The target is the hydroxyphenylacetyl-CoA thioesterase PaaI from Actinomycetota.

Target sequence: MYETDAAIHHLGIEILSVEEGLATVAMTVTNNMVNGHSVCHGGLVFTLADTAMAYASNSFGSMALAAGASIEFLRPAYSGQRIVATAMSPHVGRRTAYWDVTVTNPEGDTVAIFRGRTKVIDG

Starting minibinder: MKRYLTKAELKALGEERAKARAKEEGLDYSKMKYTFTYDPKTGYASYVAWNKDDDSFMVLLKAEQ

This is the structural model for those sequences.
């Protein structure tokens, strides 16, 4: 899964840990990731959080895909900062699971909160 | 004016909204279990409810009203 994920390789996303229903991933914000306000693009912060959910949800051995998500951006992330997303699940059902993902900066401050829903692919 | 809810008030609000959501979906809330999560650093919470038949939903909550 990691070796074939072109998106995480292009962004330099590191998989720090994966356990049953729990995943931690990181990336360092580069100058190629900032917007016109010198802040990491919110879509890239979303991508990091979504990656954490993807690894956590697939930790059960079944293929699960994102079915819905919301994000709140609480603090900017700047070039040079390593940001970490940690995904955990309040509930994992037979087909549907829900995910709480928190993105933090090196100071331990919350950059974003992400709430997601995944579905197991039948088939 | 805006009001900032406590953890206990958020959980109660989550339950109230979960009961309403269950009714809208034709589900019996009394047969559902739940998980309430709260982050005091951000003031955000979630209330997830589910039953034995794999029906489920998530209610998103914020302490600042």
């Amino acid at each position: 899964m990691y070796e074939t994920d072109a998106a995480i390789h292009h962004l330099g996303i590191e998989i720090l840990s994966v356990e049953e229903g729990l995943a931690t991933v990181a990336m360092t914000v580069t100058n190629n990731m900032v917007n016109g306000h010198s802040v990491c693009h919110g879509g890239l912060v979303f991508t990091l959080a979504d990656t954490a959910m993807a690894y956590a949800s697939n930790s059960f051995g079944s293929m699960a895909l994102a079915a819905g998500a919301s994000i709140e951006f609480l603090r900017p992330a700047y070039s040079g900062q390593r940001i970490v997303a940690t995904a955990m699940s309040p509930h994992v059902g037979r087909r549907t699971a829900y995910w709480d993902v928190t993105v933090t900066n090196p100071e331990g401050d919350t950059v974003a909160i992400f709430r997601g829903r995944t579905k197991v692919i039948d088939g | 004016m805006k009001r900032y809810l406590t953890k206990a008030e958020l959980k109660a609000l989550g339950e109230e909204r979960a009961k309403a959501r269950a009714k809208e979906e034709g589900l019996d809330y009394s047969k559902m279990k739940y998980t309430f999560t709260y982050d005091p650093k951000t003031g955000y919470a979630s209330y997830v409810a589910w039953n034995k038949d794999d029906d489920s939903f998530m209610v998103l909550l914020k302490a600042e009203q």

Every structure and binding outcome here is a model prediction, and none comes from an experiment.

The first design swaps the binder's Asp54 to Ile and Leu60 to Tyr. Next to the starting design, it is predicted to bind far worse. Both positions lie on the binder's third strand, where Asp54 hydrogen bonds to the backbone of the target's Arg94 and Arg95, and Leu60 rests against target Arg115. The variant cannot be placed reliably, but an Ile side chain has no way to make those hydrogen bonds.

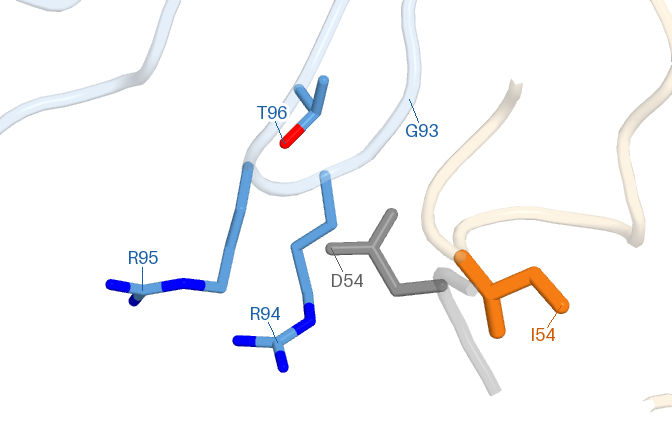
Asp54 to Ile beside target Gly93 to Thr96, with the old side chain gray, the new one orange and target residues blue. In every panel, a dashed line is a polar contact in that particular model; a bond that most other predictions lack is treated as absent in the text.

With Thr42 to Ile and Tyr44 to Trp, predicted binding comes out about equal to the working design, still the original. In its loop, Ile42 keeps the threonine's contacts with target Leu74 and Thr110 and adds Ile113. On the second strand, Trp44 keeps target Glu72 and Ile113 but trades Leu74 for Arg115. Even with a new salt bridge from binder Lys62 to Glu72 there is no net gain, and neither swap is kept.

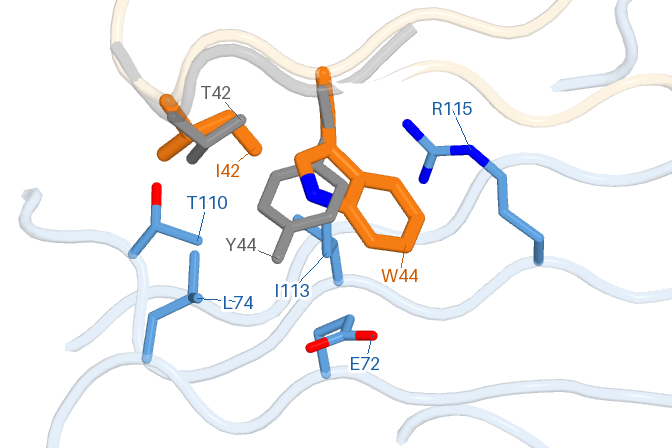
Thr42 to Ile and Tyr44 to Trp, with target Glu72, Leu74, Thr110, Ile113 and Arg115.

Ser46 to Pro with Leu60 to Val gives a much weaker predicted binder. Ser46, on the second strand, only grazes the target's Asp100 and Arg115, and the variant has no dependable docking. Proline lacks the backbone NH used in strand pairing, so it may disturb the sheet, while valine shortens the reach toward Arg115.

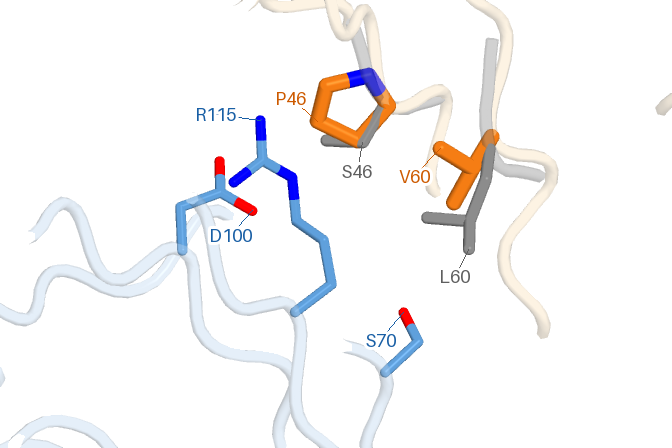
Ser46 to Pro and Leu60 to Val, laid onto the earlier design's pose near target Ser70, Asp100 and Arg115.

For Lys41 to Arg with Val48 to Pro, the computed binding outlook is strongly negative. Lys41 is a loop residue that just brushes target Gly108, whereas Val48, on the second strand, nestles against target Pro90, His91 and Tyr98. No clear arrangement emerges, and another proline in a strand is the likelier cause.

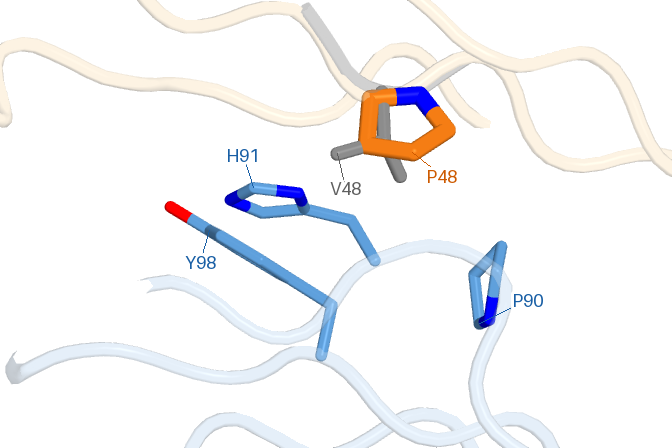
Val48 to Pro, with target Pro90, His91 and Tyr98.

Next to the working design, Asp54 to Met with Met58 to Leu is expected to bind far worse. Met58, on the third strand, lies against the target's Tyr98, and leucine is a stiffer, branched substitute. Met54 offers no carboxylate to the target's arginine-bearing loop. Either could matter, and the modelled complex is too uncertain to separate them.

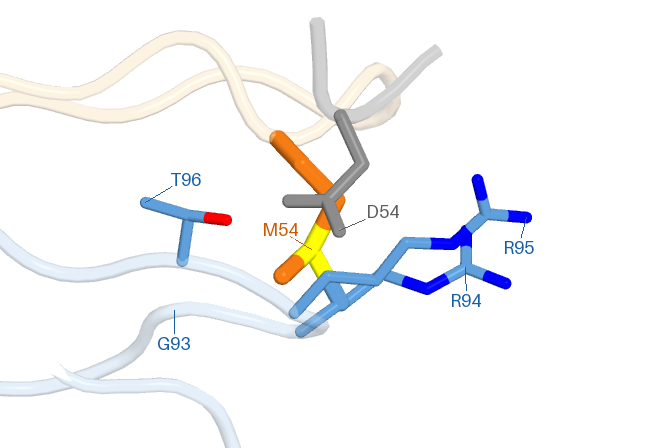
Asp54 to Met, with target Gly93, Arg94, Arg95 and Thr96.

With Asp54 to His and Met58 to Ala, modelled binding comes out much weaker. Again the binder finds no settled position. Histidine can hydrogen bond but lacks aspartate's compact shape and negative charge, and alanine removes most of the side chain that met target Tyr98.

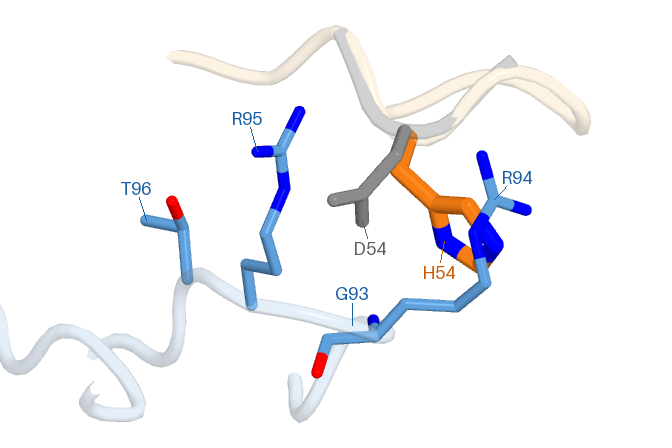
Asp54 to His, laid onto the earlier design's pose beside target Gly93 to Thr96.

Trp50 to Met with Leu60 to Val makes a weaker predicted binder than the working design. Trp50, on the second strand, sets its ring against the target's His91, and methionine cannot offer that flat face. Val60 may also contribute, and the variant's placement is too doubtful to show its contacts.

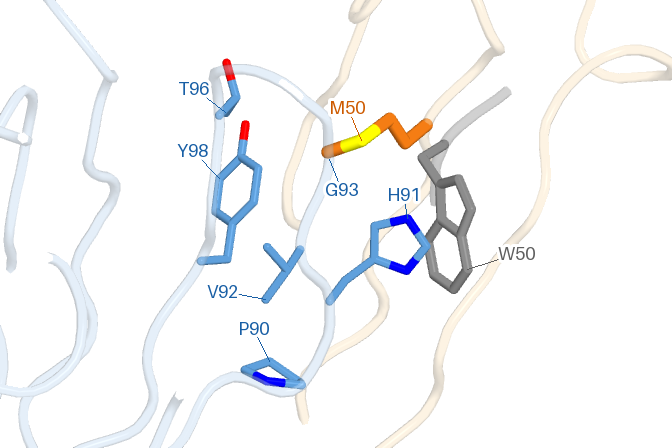
Trp50 to Met, with target Pro90 to Gly93, Thr96 and Tyr98.

For Trp50 to Tyr with Leu60 to Glu, the predicted outlook is strongly positive. Tyr50 keeps a ring against target His91. Glu60 still lies along target Arg115 and adds a hydrogen bond to target Ser70, so an acid plausibly suits this polar, positively charged spot better than leucine. Binder Ser46 also gains a hydrogen bond to target Asp100, while binder Tyr44 loses touch with Ile113. The swaps cannot be credited separately, and both go forward in the new working design.

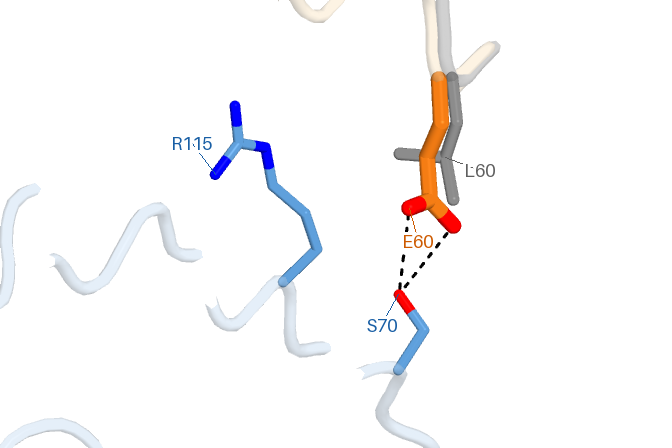
Leu60 to Glu, with target Ser70 and Arg115.

Next to this working design, Thr35 to Tyr with Tyr44 to Asp is predicted to bind far worse. Thr35, on the first strand, sits against the target's Pro90 and hydrogen bonds to its backbone, while Tyr44 covers target Glu72 and Leu74. The variant has no trustworthy fit. Tyrosine may be too bulky at 35, and Asp44 would bring a negative charge toward Glu72.

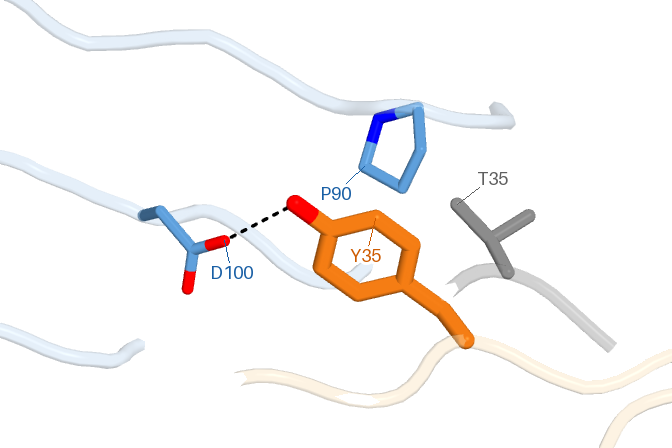
Thr35 to Tyr, with target Pro90 and Asp100.

With Thr35 to Phe and Asp39 to Thr, computed binding comes out much weaker. Asp39, also on the first strand, makes only glancing contact with target Ile113. The docking is again unresolved, and the recurring feature, a ring replacing the small hydroxyl side chain beside target Pro90, is a reasonable suspect.

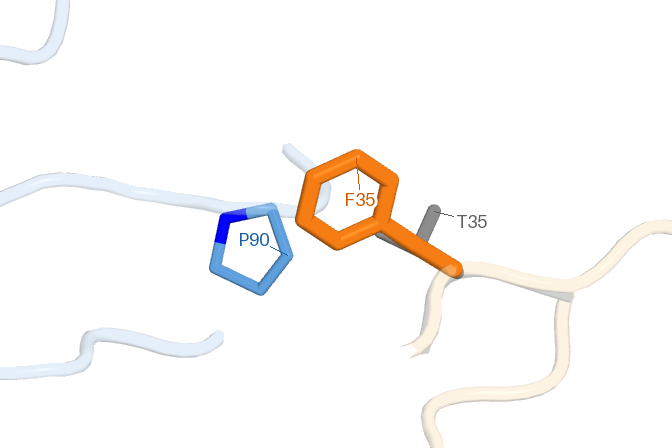
Thr35 to Phe, with target Pro90.

Met58 to Leu with Glu60 to Tyr yields a far weaker predicted binder. Leu58 still meets the target's Tyr98 but loses the contact Met58 now has with Arg115. Tyr60 leans on Arg115 without the hydrogen bond to target Ser70, and binder Tyr44 shifts from Leu74 to Ile113. The result fits a preference for a long, flexible side chain at 58 and an acid at 60.

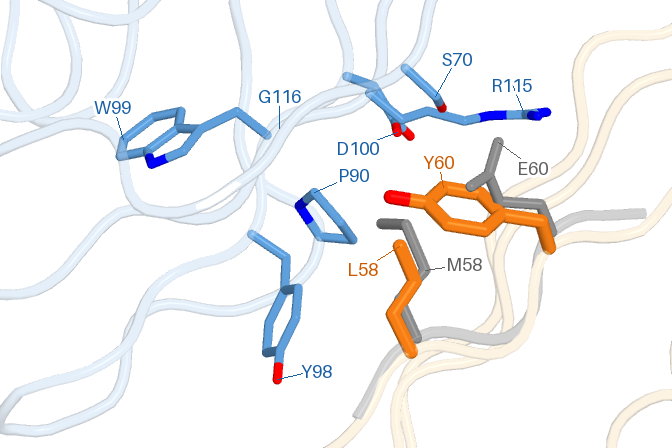
Met58 to Leu and Glu60 to Tyr, with target residues including Ser70, Tyr98 and Arg115.

For Tyr50 to Phe with Phe57 to Leu, the modelled outlook is strongly negative. Tyr50 lies against target His91, and Phe57, on the third strand, only skims target Tyr98. The variant cannot be positioned with any certainty, and the old contacts do not explain why such mild swaps cost so much.

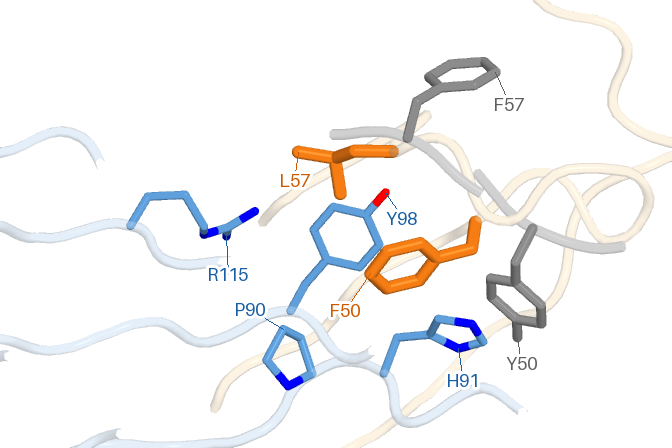
Tyr50 to Phe and Phe57 to Leu, with target Pro90, His91, Tyr98 and Arg115.

Next to the working design, Asp39 to Tyr with Ala45 to Ile is expected to bind far worse. Both original residues are marginal at the interface. Tyr39 now contacts and hydrogen bonds to target Asp100, Ile45 on the second strand makes a backbone hydrogen bond to target Arg115, and binder Tyr44 regains Ile113. However, binder Thr37 loses its hydrogen bond to Asp100, which may matter more than the additions.

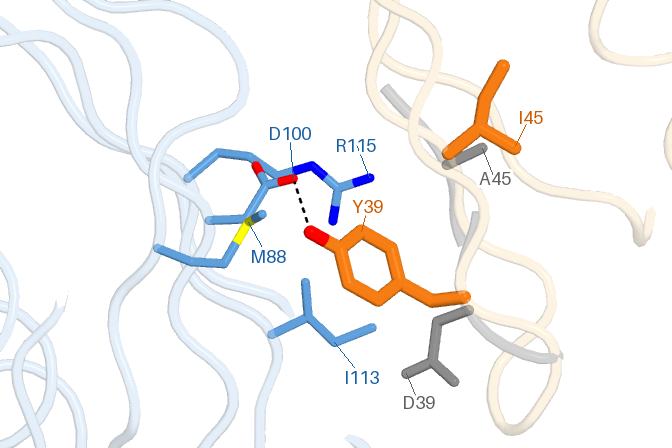
Asp39 to Tyr and Ala45 to Ile, with target Met88, Asp100, Ile113 and Arg115.

With Ala45 to Ser and Tyr50 to Arg, predicted binding comes out much weaker. No credible complex results. Serine is a small change near target Arg115, whereas Arg50 replaces the ring against target His91 with a flexible positive side chain, which may sit poorly near the target's own arginines.

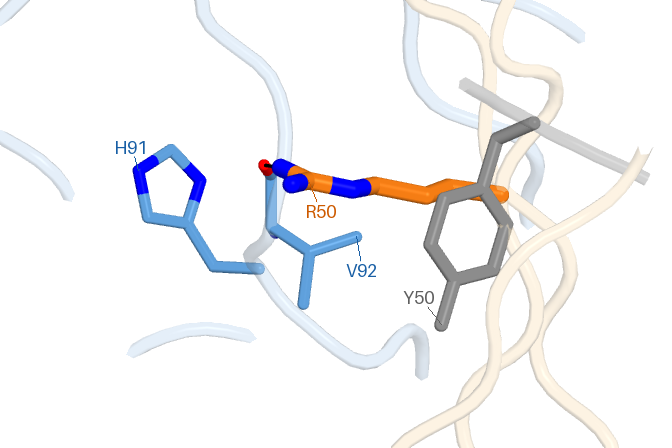
Tyr50 to Arg, with target His91 and Val92.

Thr42 to Leu with Asp54 to Gly is a far weaker binder in the prediction. Its placement is unreliable too. Position 42, against target Leu74 and Thr110, accepted the similar isoleucine in an earlier pair, so suspicion falls on losing Asp54, whose side chain glycine removes entirely.

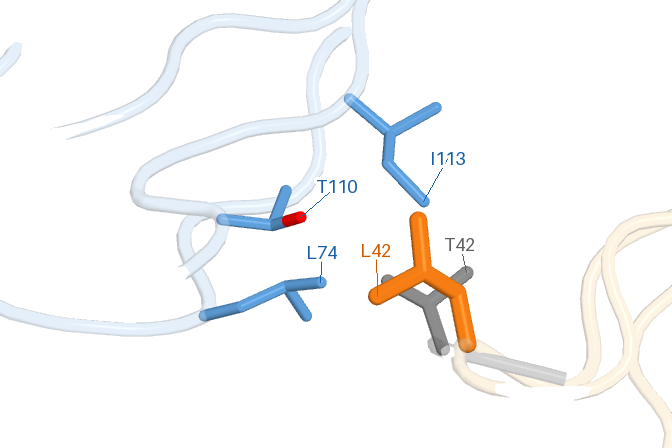
Thr42 to Leu, with target Leu74, Thr110 and Ile113.

For Asp39 to Ser with Ala45 to Leu, the computed outlook is strongly negative. Ser39 makes no lasting target contact, Leu45 forms a backbone hydrogen bond to target Arg115, and binder Tyr44 also reaches that arginine. As in the design with Tyr39 and Ile45, the bond from binder Thr37 to target Asp100 disappears, strengthening the inference that it matters.

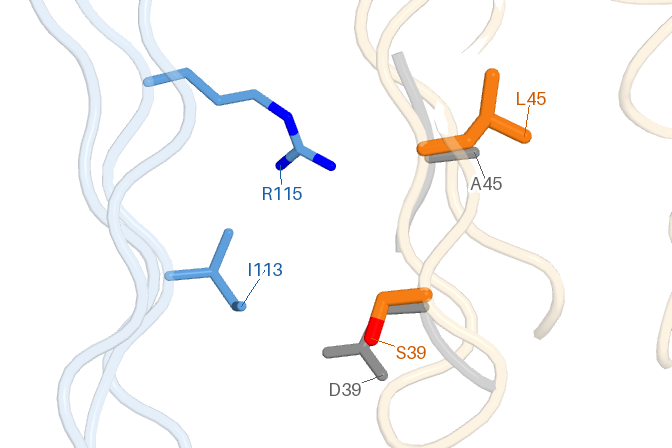
Asp39 to Ser and Ala45 to Leu, with target Ile113 and Arg115.

Next to the working design, Ser46 to Asp with Ser56 to Gly is predicted to bind better. Asp46 gives up the hydrogen bond to target Asp100 and sits close to that like charge, but forms a salt bridge with target Arg115, which may outweigh the repulsion. Gly56, on the third strand, loses the serine's side-chain contacts with target Tyr98 yet keeps the backbone hydrogen bond. Elsewhere, binder Thr37, Tyr44 and Asp54 settle against target Pro90, Ile113 and Arg95 respectively, while Val48 leaves His91. Both swaps are kept, though their separate effects are unknown.

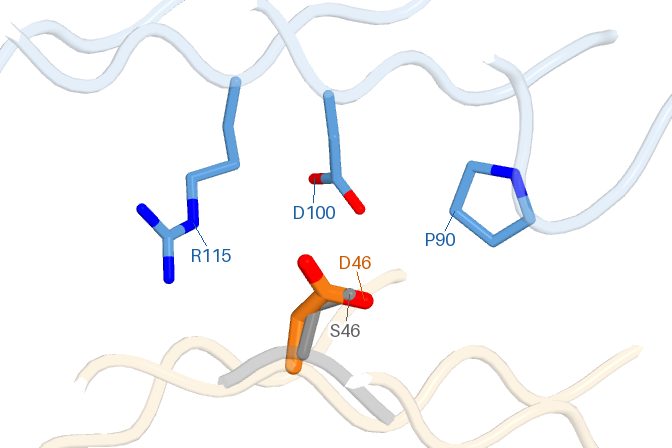
Ser46 to Asp, with target Pro90, Asp100 and Arg115.

This design is the best overall, carrying Ser46 to Asp, Trp50 to Tyr, Ser56 to Gly and Leu60 to Glu. It is predicted to bind far better than the start, with a confidently modelled interface.

Final sequence: MKRYLTKAELKALGEERAKARAKEEGLDYSKMKYTFTYDPKTGYADYVAYNKDDDGFMVELKAEQ

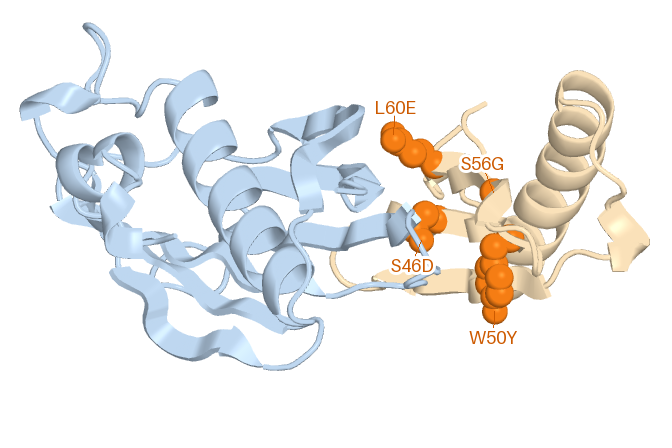
The final complex, with the target pale blue, the binder pale orange and side chains that differ from the start as orange spheres.

The predictions favor a binder whose strands make backbone hydrogen bonds to the target, from positions 56 and 57 to Tyr98 and from 45 to Arg115, with acids in well-defined places. Asp46 pairs with target Arg115, Glu60 lies along it and bonds to Ser70, and Asp54 holds the target backbone from Arg94 to Thr96. Small hydroxyl side chains suit binder positions 35 and 37, facing target Pro90 and Asp100. Around these, the favored surface has Val48 and Met58 against target Tyr98, Tyr50 against His91, and Thr42 and an aromatic at 44 over the patch around Leu74 and Ile113.

Because every swap came paired, the cautions are inferences. The predictions argue against replacing Asp54, putting proline in the second strand, placing rings at 35, shortening Met58, using Val or Tyr at 60, or changing 39 and 45 in ways that cost Thr37 its bond to the target's Asp100.